Mutating an antibody Fv against a ParB domain protein

An arginine in a loop of the target, a ParB N-terminal domain-containing protein from Enterobacterales, offers its positive charge to the heavy chain of the starting antibody Fv. The light chain lies against strands that carry several hydrophobic side chains.

Target sequence: MIKYCFNDKSVSFKLADLTYTKKLPTNFQISKKYTQIKSTILAIGLVEPILVFIDRTDNSVKILDGHLRVEALKDLGEDKVNCLISTTYDTYTPNKKLTG

Starting Fv: VH: EVQLQESGPSLVKPSQTLSLTCSVTGDSIDYHPWSWIRKFPGNKLEYMGYIDYKGETIYHPSLKSRISITRDTSKNQYYLQLNSVTTEDTATYYCAREGLEYWGQGTSVTVSS VL: DIVLTQSPATLSVTPGDSVSLSCRASQSVILVLHWYQQKSHESPRLLIKYADQLASGIPSRFSGSGSGTDFTLSINSVETEDFGMYFCQQVLNYPSTFGGGTKLEIK

The predicted pose of the binder on its target:
């Protein structure tokens, strides 16, 4: 069982500085899920921060979770987004024992 | 509260190996990356390297041929070895946890004949 | 290596003055830059993480700003305990690197 630790405060990153870790489906922008994400952000804002990690293999800030929310923020003309940064490891430690 | 404490010799002769220990209390070393940093005379800081929970290390390129960072999880300790030291390795050595909010007090090491 | 250039090298001030310390990176470190204070005979003390986030227990007179290559540490109304060395550190590109430091000293 893997456990991620995160910084206790969010950090505001420029959207342009975030690197995607997934390819989004073609035409995701017309999907019901994406439309609902944009509507929710317009109505009540971004409730949960985007989860990111600093990838030491290529020295980038990568999205761990929140790709569609990042796209929605870009569509809405935002420049920055609050992110929580993983403080523990790389993204490939799903079976590492965590003690402490 | 997380606490780190460096220990080892304060004087090492040129060409010998510098060996330091960092003892950690209040946290498990199995969980985070743990670093060694040194401060030269003249207030210059150098990040020497770290060891992560998988036992994998990243070292400063200028030290890569001479440095070894290891750990003993049963003692909750991690270690620095620096081979073939010269007077240019004279510095205060610190251990620190990733995030660098927890530092040891530092240990002064002089390399001299 | 990413080179961090801190300026000025020395800053002489009277307690009560407000000051700004500069750190310039040779290439973008995005926001992954930390600031430390180190007083004589003490370990470095984390002040600011990720460019502008105040570390736990640090007085609110300290603040950080900047992104990319240009970063600033500000101290509003310097107190006598603030004199010492200040370092920036980038943690985006490994191996991590530190700036050369700014000495804050009493005028």
């Amino acid at each position: 069982m893997i456990k991620y630790c995160f910084n206790d405060k969010s950090v505001s990153f420029k959207l342009a500085d975030l690197t995607y870790t997934k390819k989004l489906p073609t035409n995701f922008q017309i999907s019901k899920k994406y439309t609902q994400i944009k509507s929710t952000i317009l109505a009540i804002g971004l409730v949960e921060p985007i989860l990111v990690f600093i990838d030491r293999t290529d020295n980038s800030v990568k999205i761990l979770d929140g790709h569609l929310r990042v796209e929605a923020l870009k569509d809405l003309g935002e420049d920055k987004v609050n992110c929580l940064i993983s403080t523990t490891y790389d993204t490939y430690t799903p079976n590492k024992k965590l003690t402490g | 509260e997380v606490q780190l404490q460096e220990s080892g010799p304060s004087l090492v002769k040129p060409s010998q190996t510098l060996s330091l220990t960092c003892s950690v209390t209040g946290d498990s070393i199995d969980y985070h990356p743990w670093s060694w940093i040194r401060k030269f005379p003249g207030n210059k800081l150098e990040y020497m390297g770290y060891i992560d929970y998988k036992g994998e290390t990243i070292y400063h390129p200028s030290l890569k041929s001479r440095i070894s960072i290891t750990r003993d999880t049963s003692k909750n300790q991690y270690y620095l070895q620096l081979n073939s030291v010269t007077t240019e390795d004279t510095a205060t050595y610190y251990c620190a946890r990733e995030g660098l909010e927890y530092w040891g007090q530092g240990t002064s090491v002089t390399v001299s004949s | 290596d990413i080179v961090l250039t801190q300026s000025p090298a020395t800053l002489s001030v009277t307690p009560g003055d407000s000051v700004s310390l500069s750190c310039r990176a040779s290439q973008s470190v995005i926001l992954v830059l930390h600031w430390y204070q180190q007083k004589s005979h003490e370990s470095p003390r984390l002040l600011i993480k990720y460019a502008d986030q105040l570390a736990s227990g640090i007085p609110s007179r300290f603040s950080g700003s900047g992104s990319g290559t240009d970063f600033t540490l500000s101290i509003n109304s310097v107190e006598t305990e603030d004199f010492g060395m200040y370092f920036c550190q980038q943690v985006l590109n490994y191996p991590s690197t530190f700036g050369g430091g700014t000495k804050l000293e009493i005028k």

All structures and outcomes here come from computation, and none from experiment. Antibody residues carry H: or L: for the heavy or light chain, while target residues have no prefix. Numbering is sequential along each chain. Each candidate is made from, and compared with, the current lead, which at first is the starting Fv.

1. What do L:L31F and L:L92T do together? They give a poorer predicted binder. In the current lead, L:L31 in CDR-L1 rests on F13, and L:L92 in CDR-L3 lies against N59 and S60. The candidate cannot be placed reliably, so its contacts are unknown. Phenylalanine may crowd F13, or threonine may offer too little nonpolar surface.

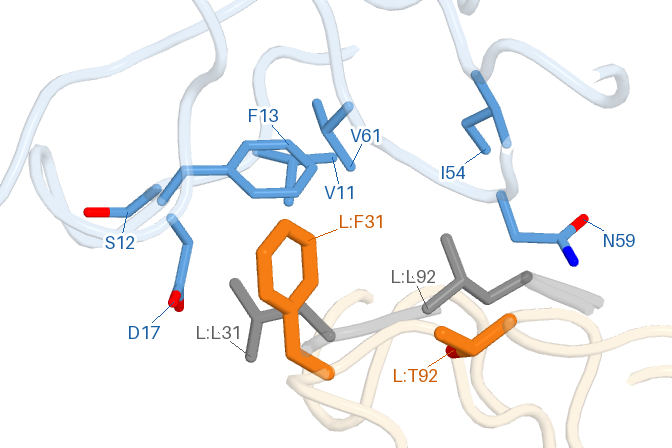
L:L31F and L:L92T are overlaid on the lead's pose near F13 and N59, with old side chains gray, new ones orange and target residues blue. Throughout, dashed lines are the polar contacts of just the one model drawn; some don't hold up in repeat predictions, and the text doesn't count them.

2. How does L:Q53T in CDR-L2 fare? It ranks lower. The glutamine lies along K9 and hydrogen-bonds to N7 and the backbone of S10. No dependable complex emerges with threonine, which is plausibly too short to keep those bonds and offers little in their place.

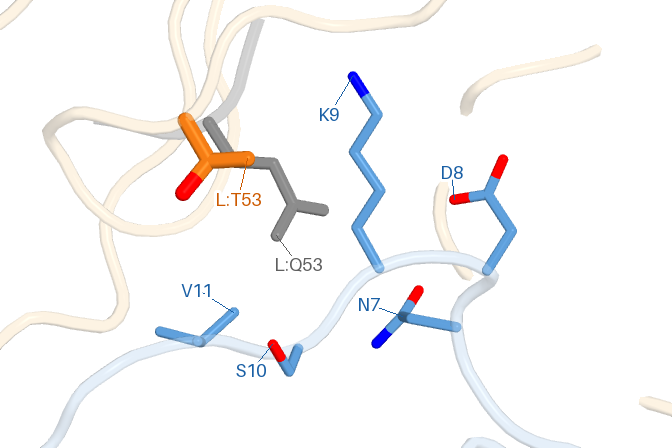
L:Q53T is shown with N7, K9, S10 and V11.

3. What follows from pairing H:E98I with L:V32N? Predicted affinity is lower. H:E98 in CDR-H3 forms a salt bridge with R56, and L:V32 in CDR-L1 touches I54. One mutation removes a complementary charge, and the other puts an amide at a hydrophobic contact. Either could be costly, but the new geometry is uncertain.

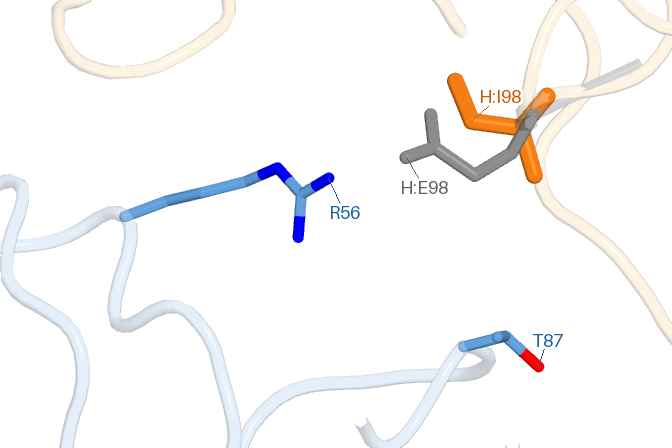
H:E98I is superimposed on the lead's pose beside R56 and T87.

4. Where do H:S28T and L:L92Y leave the design? It is inferior by the score, with no trustworthy placement. H:S28 in CDR-H1 has no consistent target partner, so suspicion falls on L:L92Y, whose ring may fit poorly where leucine meets N59 and S60.

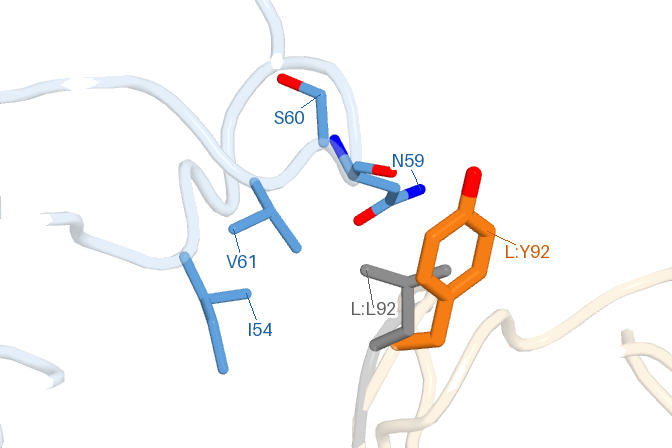
L:L92Y is overlaid on the lead's pose near N59, S60 and V61.

5. What is the effect of L:Y50T alone? The candidate is less likely to bind, by the model. This CDR-L2 tyrosine covers V11 and I85, hydrophobic residues on the target's strands. The mutant's position is unresolved, but a small threonine probably cannot replace the broad face of the ring.

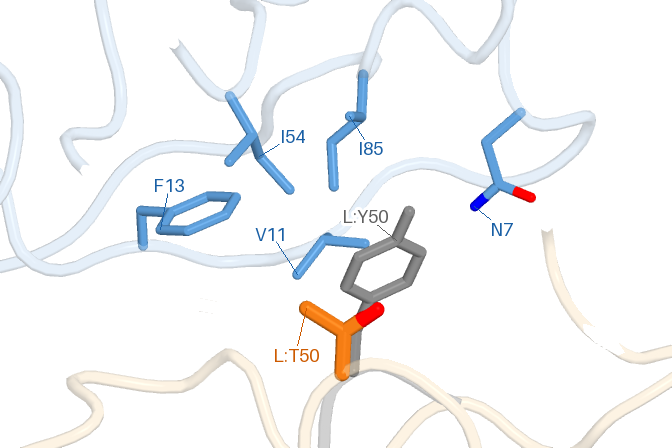
L:Y50T is laid onto the lead's pose beside V11, I54 and I85.

6. How do H:Y31D and H:Y53R compare with the tyrosines they replace? The candidate ranks about the same and is not kept. In CDR-H1, a glancing contact with K3 and T88 becomes an equally faint one with C5. In CDR-H2, a hydrogen bond to T93 gives way to contact with T88 and a salt bridge to D90. The gains may simply offset the losses.

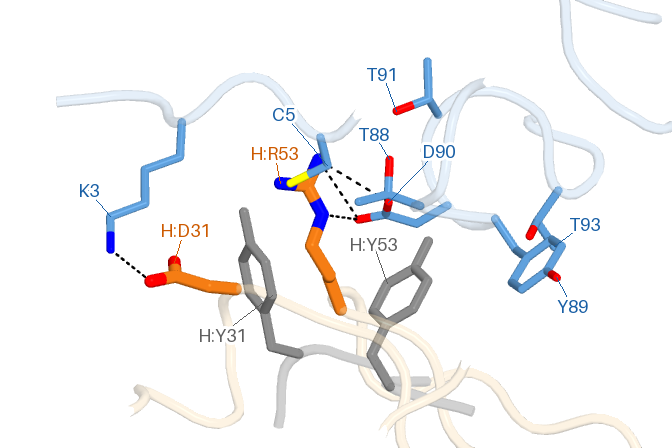
H:Y31D and H:Y53R appear with K3, C5, T88, D90 and T93.

7. What happens with H:S28D and L:I30N? Predicted affinity is essentially unchanged, and the current lead stays. Neither H:S28 nor H:D28 engages the target steadily. L:I30 in CDR-L1 sits against F13 and D17, whereas the asparagine hydrogen-bonds to the D8 backbone and touches the target's L84. The antibody docks differently, so this does not show that asparagine suits the original spot.

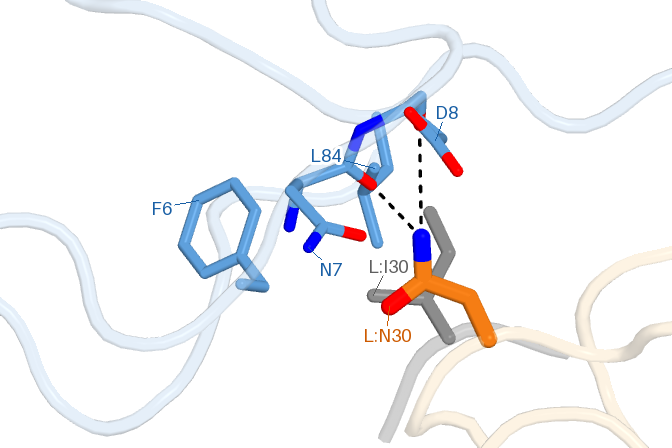
L:I30N is shown near D8 and L84, with the old binder laid onto the new pose.

8. What comes of H:H32V with L:V32M? The pair ranks lower. H:H32 in CDR-H1 only grazes T88, while L:V32 meets I54. Methionine keeps the hydrophobic character but may be too long there. Without a credible model of the complex, neither mutation can be singled out.

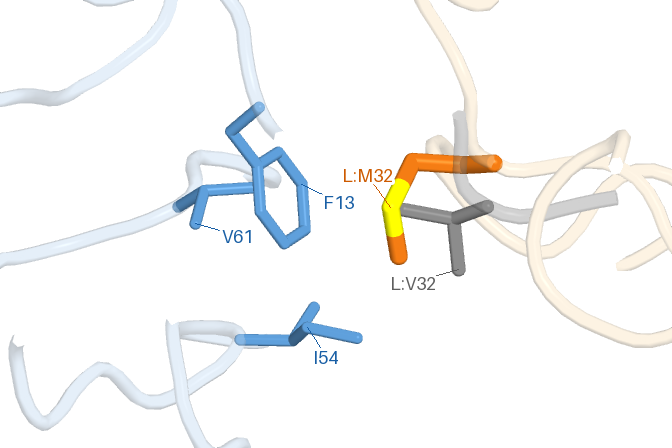
L:V32M is overlaid on the lead's pose near F13, I54 and V61.

9. How does the design respond to H:Y53N and L:N93D? It becomes a poorer predicted binder, with no settled orientation. H:Y53 hydrogen-bonds to T93, and L:N93 in CDR-L3 both touches and hydrogen-bonds to N59. The shorter H:N53 may not reach T93, and the charged side chain of L:D93 cannot donate a hydrogen bond.

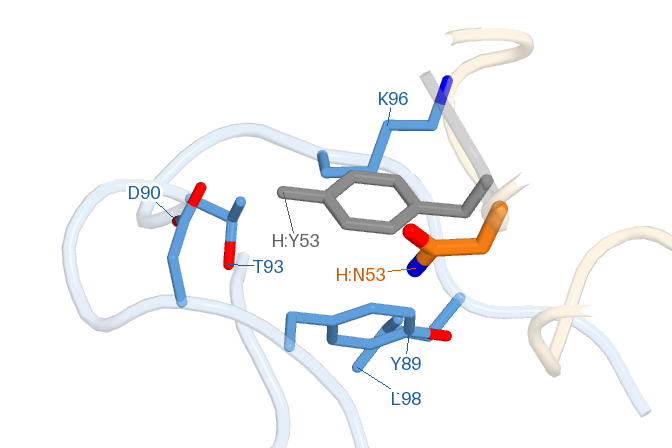
H:Y53N is superimposed on the lead's pose near D90 and T93.

10. What about the CDR-L3 neighbours L:V91S and L:L92I? This candidate is superior by the score and becomes the current lead. L:V91 only brushes I54 and R56, but L:S91 hydrogen-bonds to R56 through its own backbone. L:I92 keeps the contact with N59 and gives up S60. The antibody moves, bringing L:I30 against V61. Since the new bond does not use the serine hydroxyl, the benefit may lie in how the loop sits.

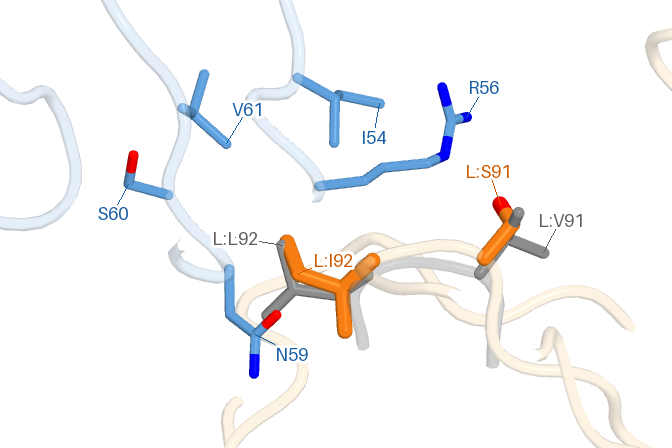
L:V91S and L:L92I are shown with I54, R56, N59 and S60.

11. What do H:Y50F and L:L31V bring? Predicted affinity is higher, and both are carried forward. H:Y50 in CDR-H2 has no regular partner, but as the complex readjusts, phenylalanine meets the target's Y92. L:V31 still rests on F13. Losing the hydroxyl may ease aromatic packing, and a compact side chain may suit F13, though the two effects are not separated.

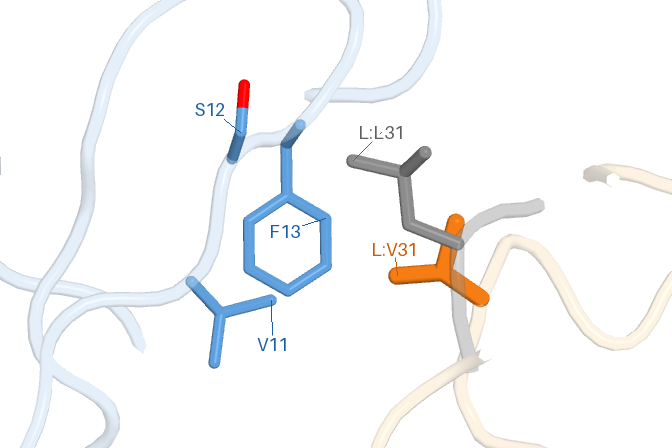
L:L31V appears beside V11, S12 and F13.

12. How does H:P33E in CDR-H1 turn out? It gives a better predicted binder, which takes over as the current lead. The proline makes no lasting contact, whereas glutamate forms a salt bridge with R56 in an adjusted orientation. This mutation stands alone, so the gain belongs to it. Charge pairing is the likely reason, although removing proline may also relax the loop.

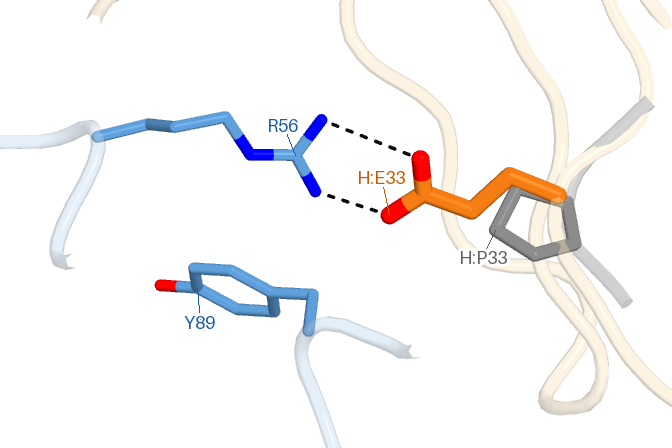
H:P33E is shown with R56 and Y89, with the old binder laid onto the new pose.

13. What results from L:K49G and L:Y50K? The candidate ranks far lower and has no well-defined docking. The framework residue L:K49, initially salt-bridged to D8, only skims it by now, while L:Y50 still covers V11 and I85. As with threonine, losing the ring is a likely cause, here with a charge added at a hydrophobic patch. Glycine might also loosen the base of CDR-L2.

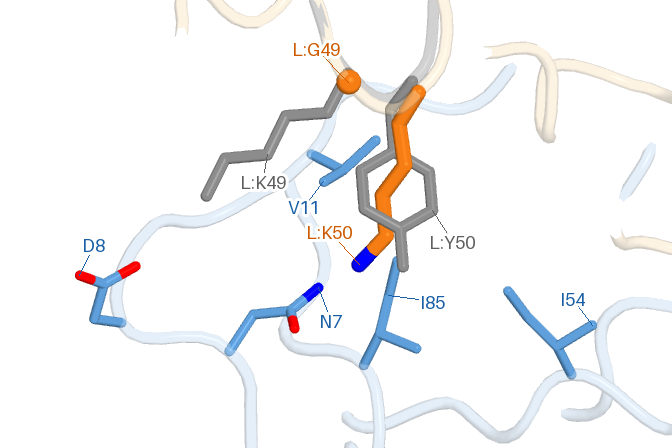
L:K49G and L:Y50K are overlaid on the lead's pose near D8, V11 and I85.

14. Where does a candidate with H:Y31L and L:Y94P stand? It is much less likely to bind, by the model. H:Y31 now leans on K3, a contact that leucine loses. L:Y94 in CDR-L3 lies against R56 and hydrogen-bonds to it, while proline keeps only the packing. The repositioned antibody gains a hydrogen bond from L:N93 to N59, apparently too little to make up for the tyrosines.

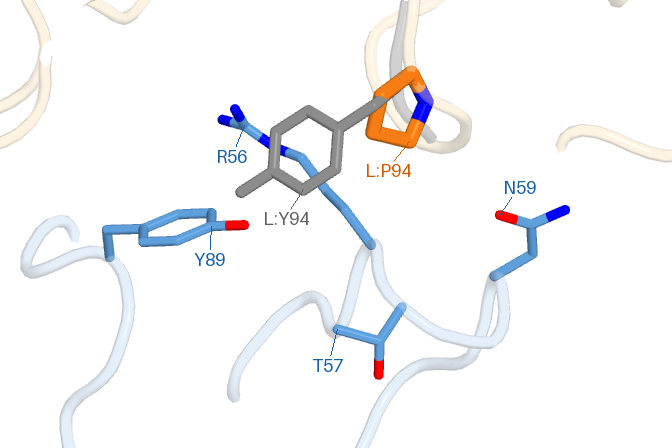
L:Y94P is shown with R56, T57, N59 and Y89.

15. What do L:V32I and L:N93H change? Predicted affinity is far lower. L:I32 reaches F13 as well as I54, L:H93 adds a hydrogen bond to the existing N59 contact, and L:I92 picks up I54. These gains do not explain the result. One possible cause is that the antibody moves and L:Y94 no longer lies against R56.

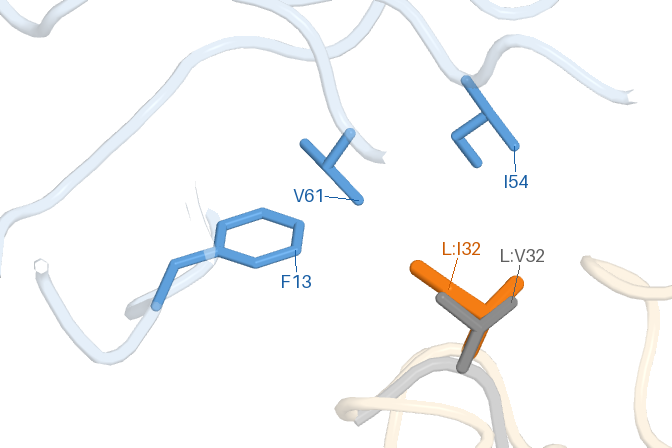
L:V32I appears with F13, I54 and V61.

16. How do L:Q53V and L:L54Y in CDR-L2 perform? The candidate ranks higher and becomes the current lead. Valine gives up the hydrogen bond to the S10 backbone but keeps K9 and adds V11 as the antibody resettles. L:L54 has no steady partner, whereas the backbone of L:Y54 hydrogen-bonds to K9. Valine may suit the nonpolar V11 better than the similarly shaped threonine of candidate 2, but the tyrosine or the intervening mutations could also account for the difference.

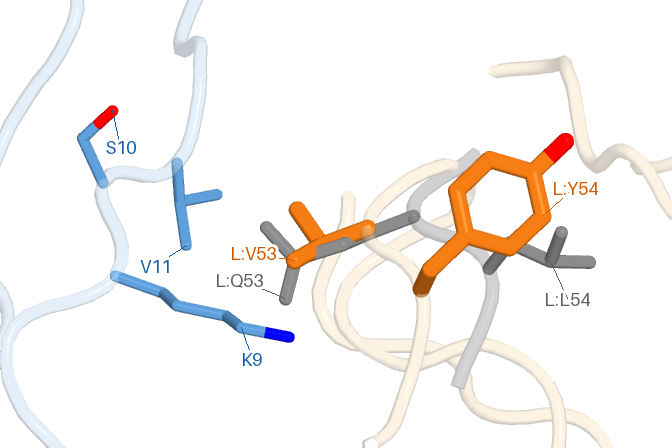
L:Q53V and L:L54Y are shown with K9, S10 and V11.

Candidate 16 is the best overall and a far better predicted binder than the starting Fv. It carries H:P33E, H:Y50F, L:L31V, L:Q53V, L:L54Y, L:V91S and L:L92I.

Final Fv: VH: EVQLQESGPSLVKPSQTLSLTCSVTGDSIDYHEWSWIRKFPGNKLEYMGFIDYKGETIYHPSLKSRISITRDTSKNQYYLQLNSVTTEDTATYYCAREGLEYWGQGTSVTVSS VL: DIVLTQSPATLSVTPGDSVSLSCRASQSVIVVLHWYQQKSHESPRLLIKYADVYASGIPSRFSGSGSGTDFTLSINSVETEDFGMYFCQQSINYPSTFGGGTKLEIK

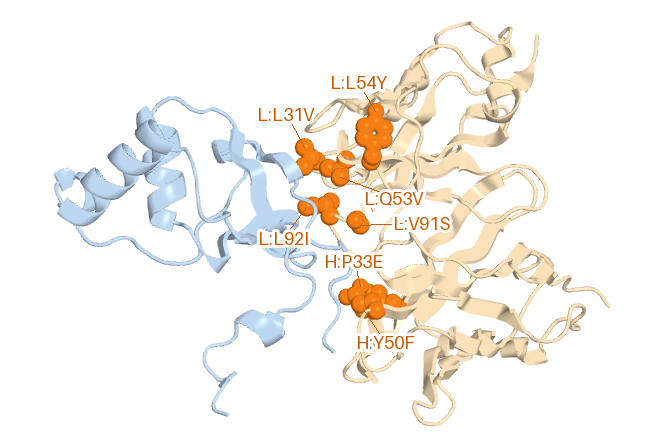
The whole final complex has the target in pale blue, the binder in pale orange and the side chains that differ from the start as orange spheres.

The predictions favor a binder that surrounds R56 with acidic and aromatic side chains. In the confidently modelled final complex, H:E33 supplies the salt bridge, H:F50 now lies against the arginine, and L:Y94 adds both packing and a hydrogen bond. H:E98, the original partner of R56, rests on T87, while H:Y53 and H:K54 offer D90 a hydrogen bond and a positive charge.

Across the hydrophobic strands, they favor tyrosine at L:50 over V11, I54 and I85, with compact branched side chains around it: L:I30 and L:V31 on F13, L:V32 on I54, and L:V53 on K9 and V11. L:I92 and L:N93 cover N59, and the L:Y54 backbone holds K9.

The clearest things to avoid are threonine at L:50 or L:53, each tested alone. Paired mutations also argue, less firmly, against bulky rings at L:31 or L:92, a larger or polar residue at L:32, lysine at L:50 and proline at L:94.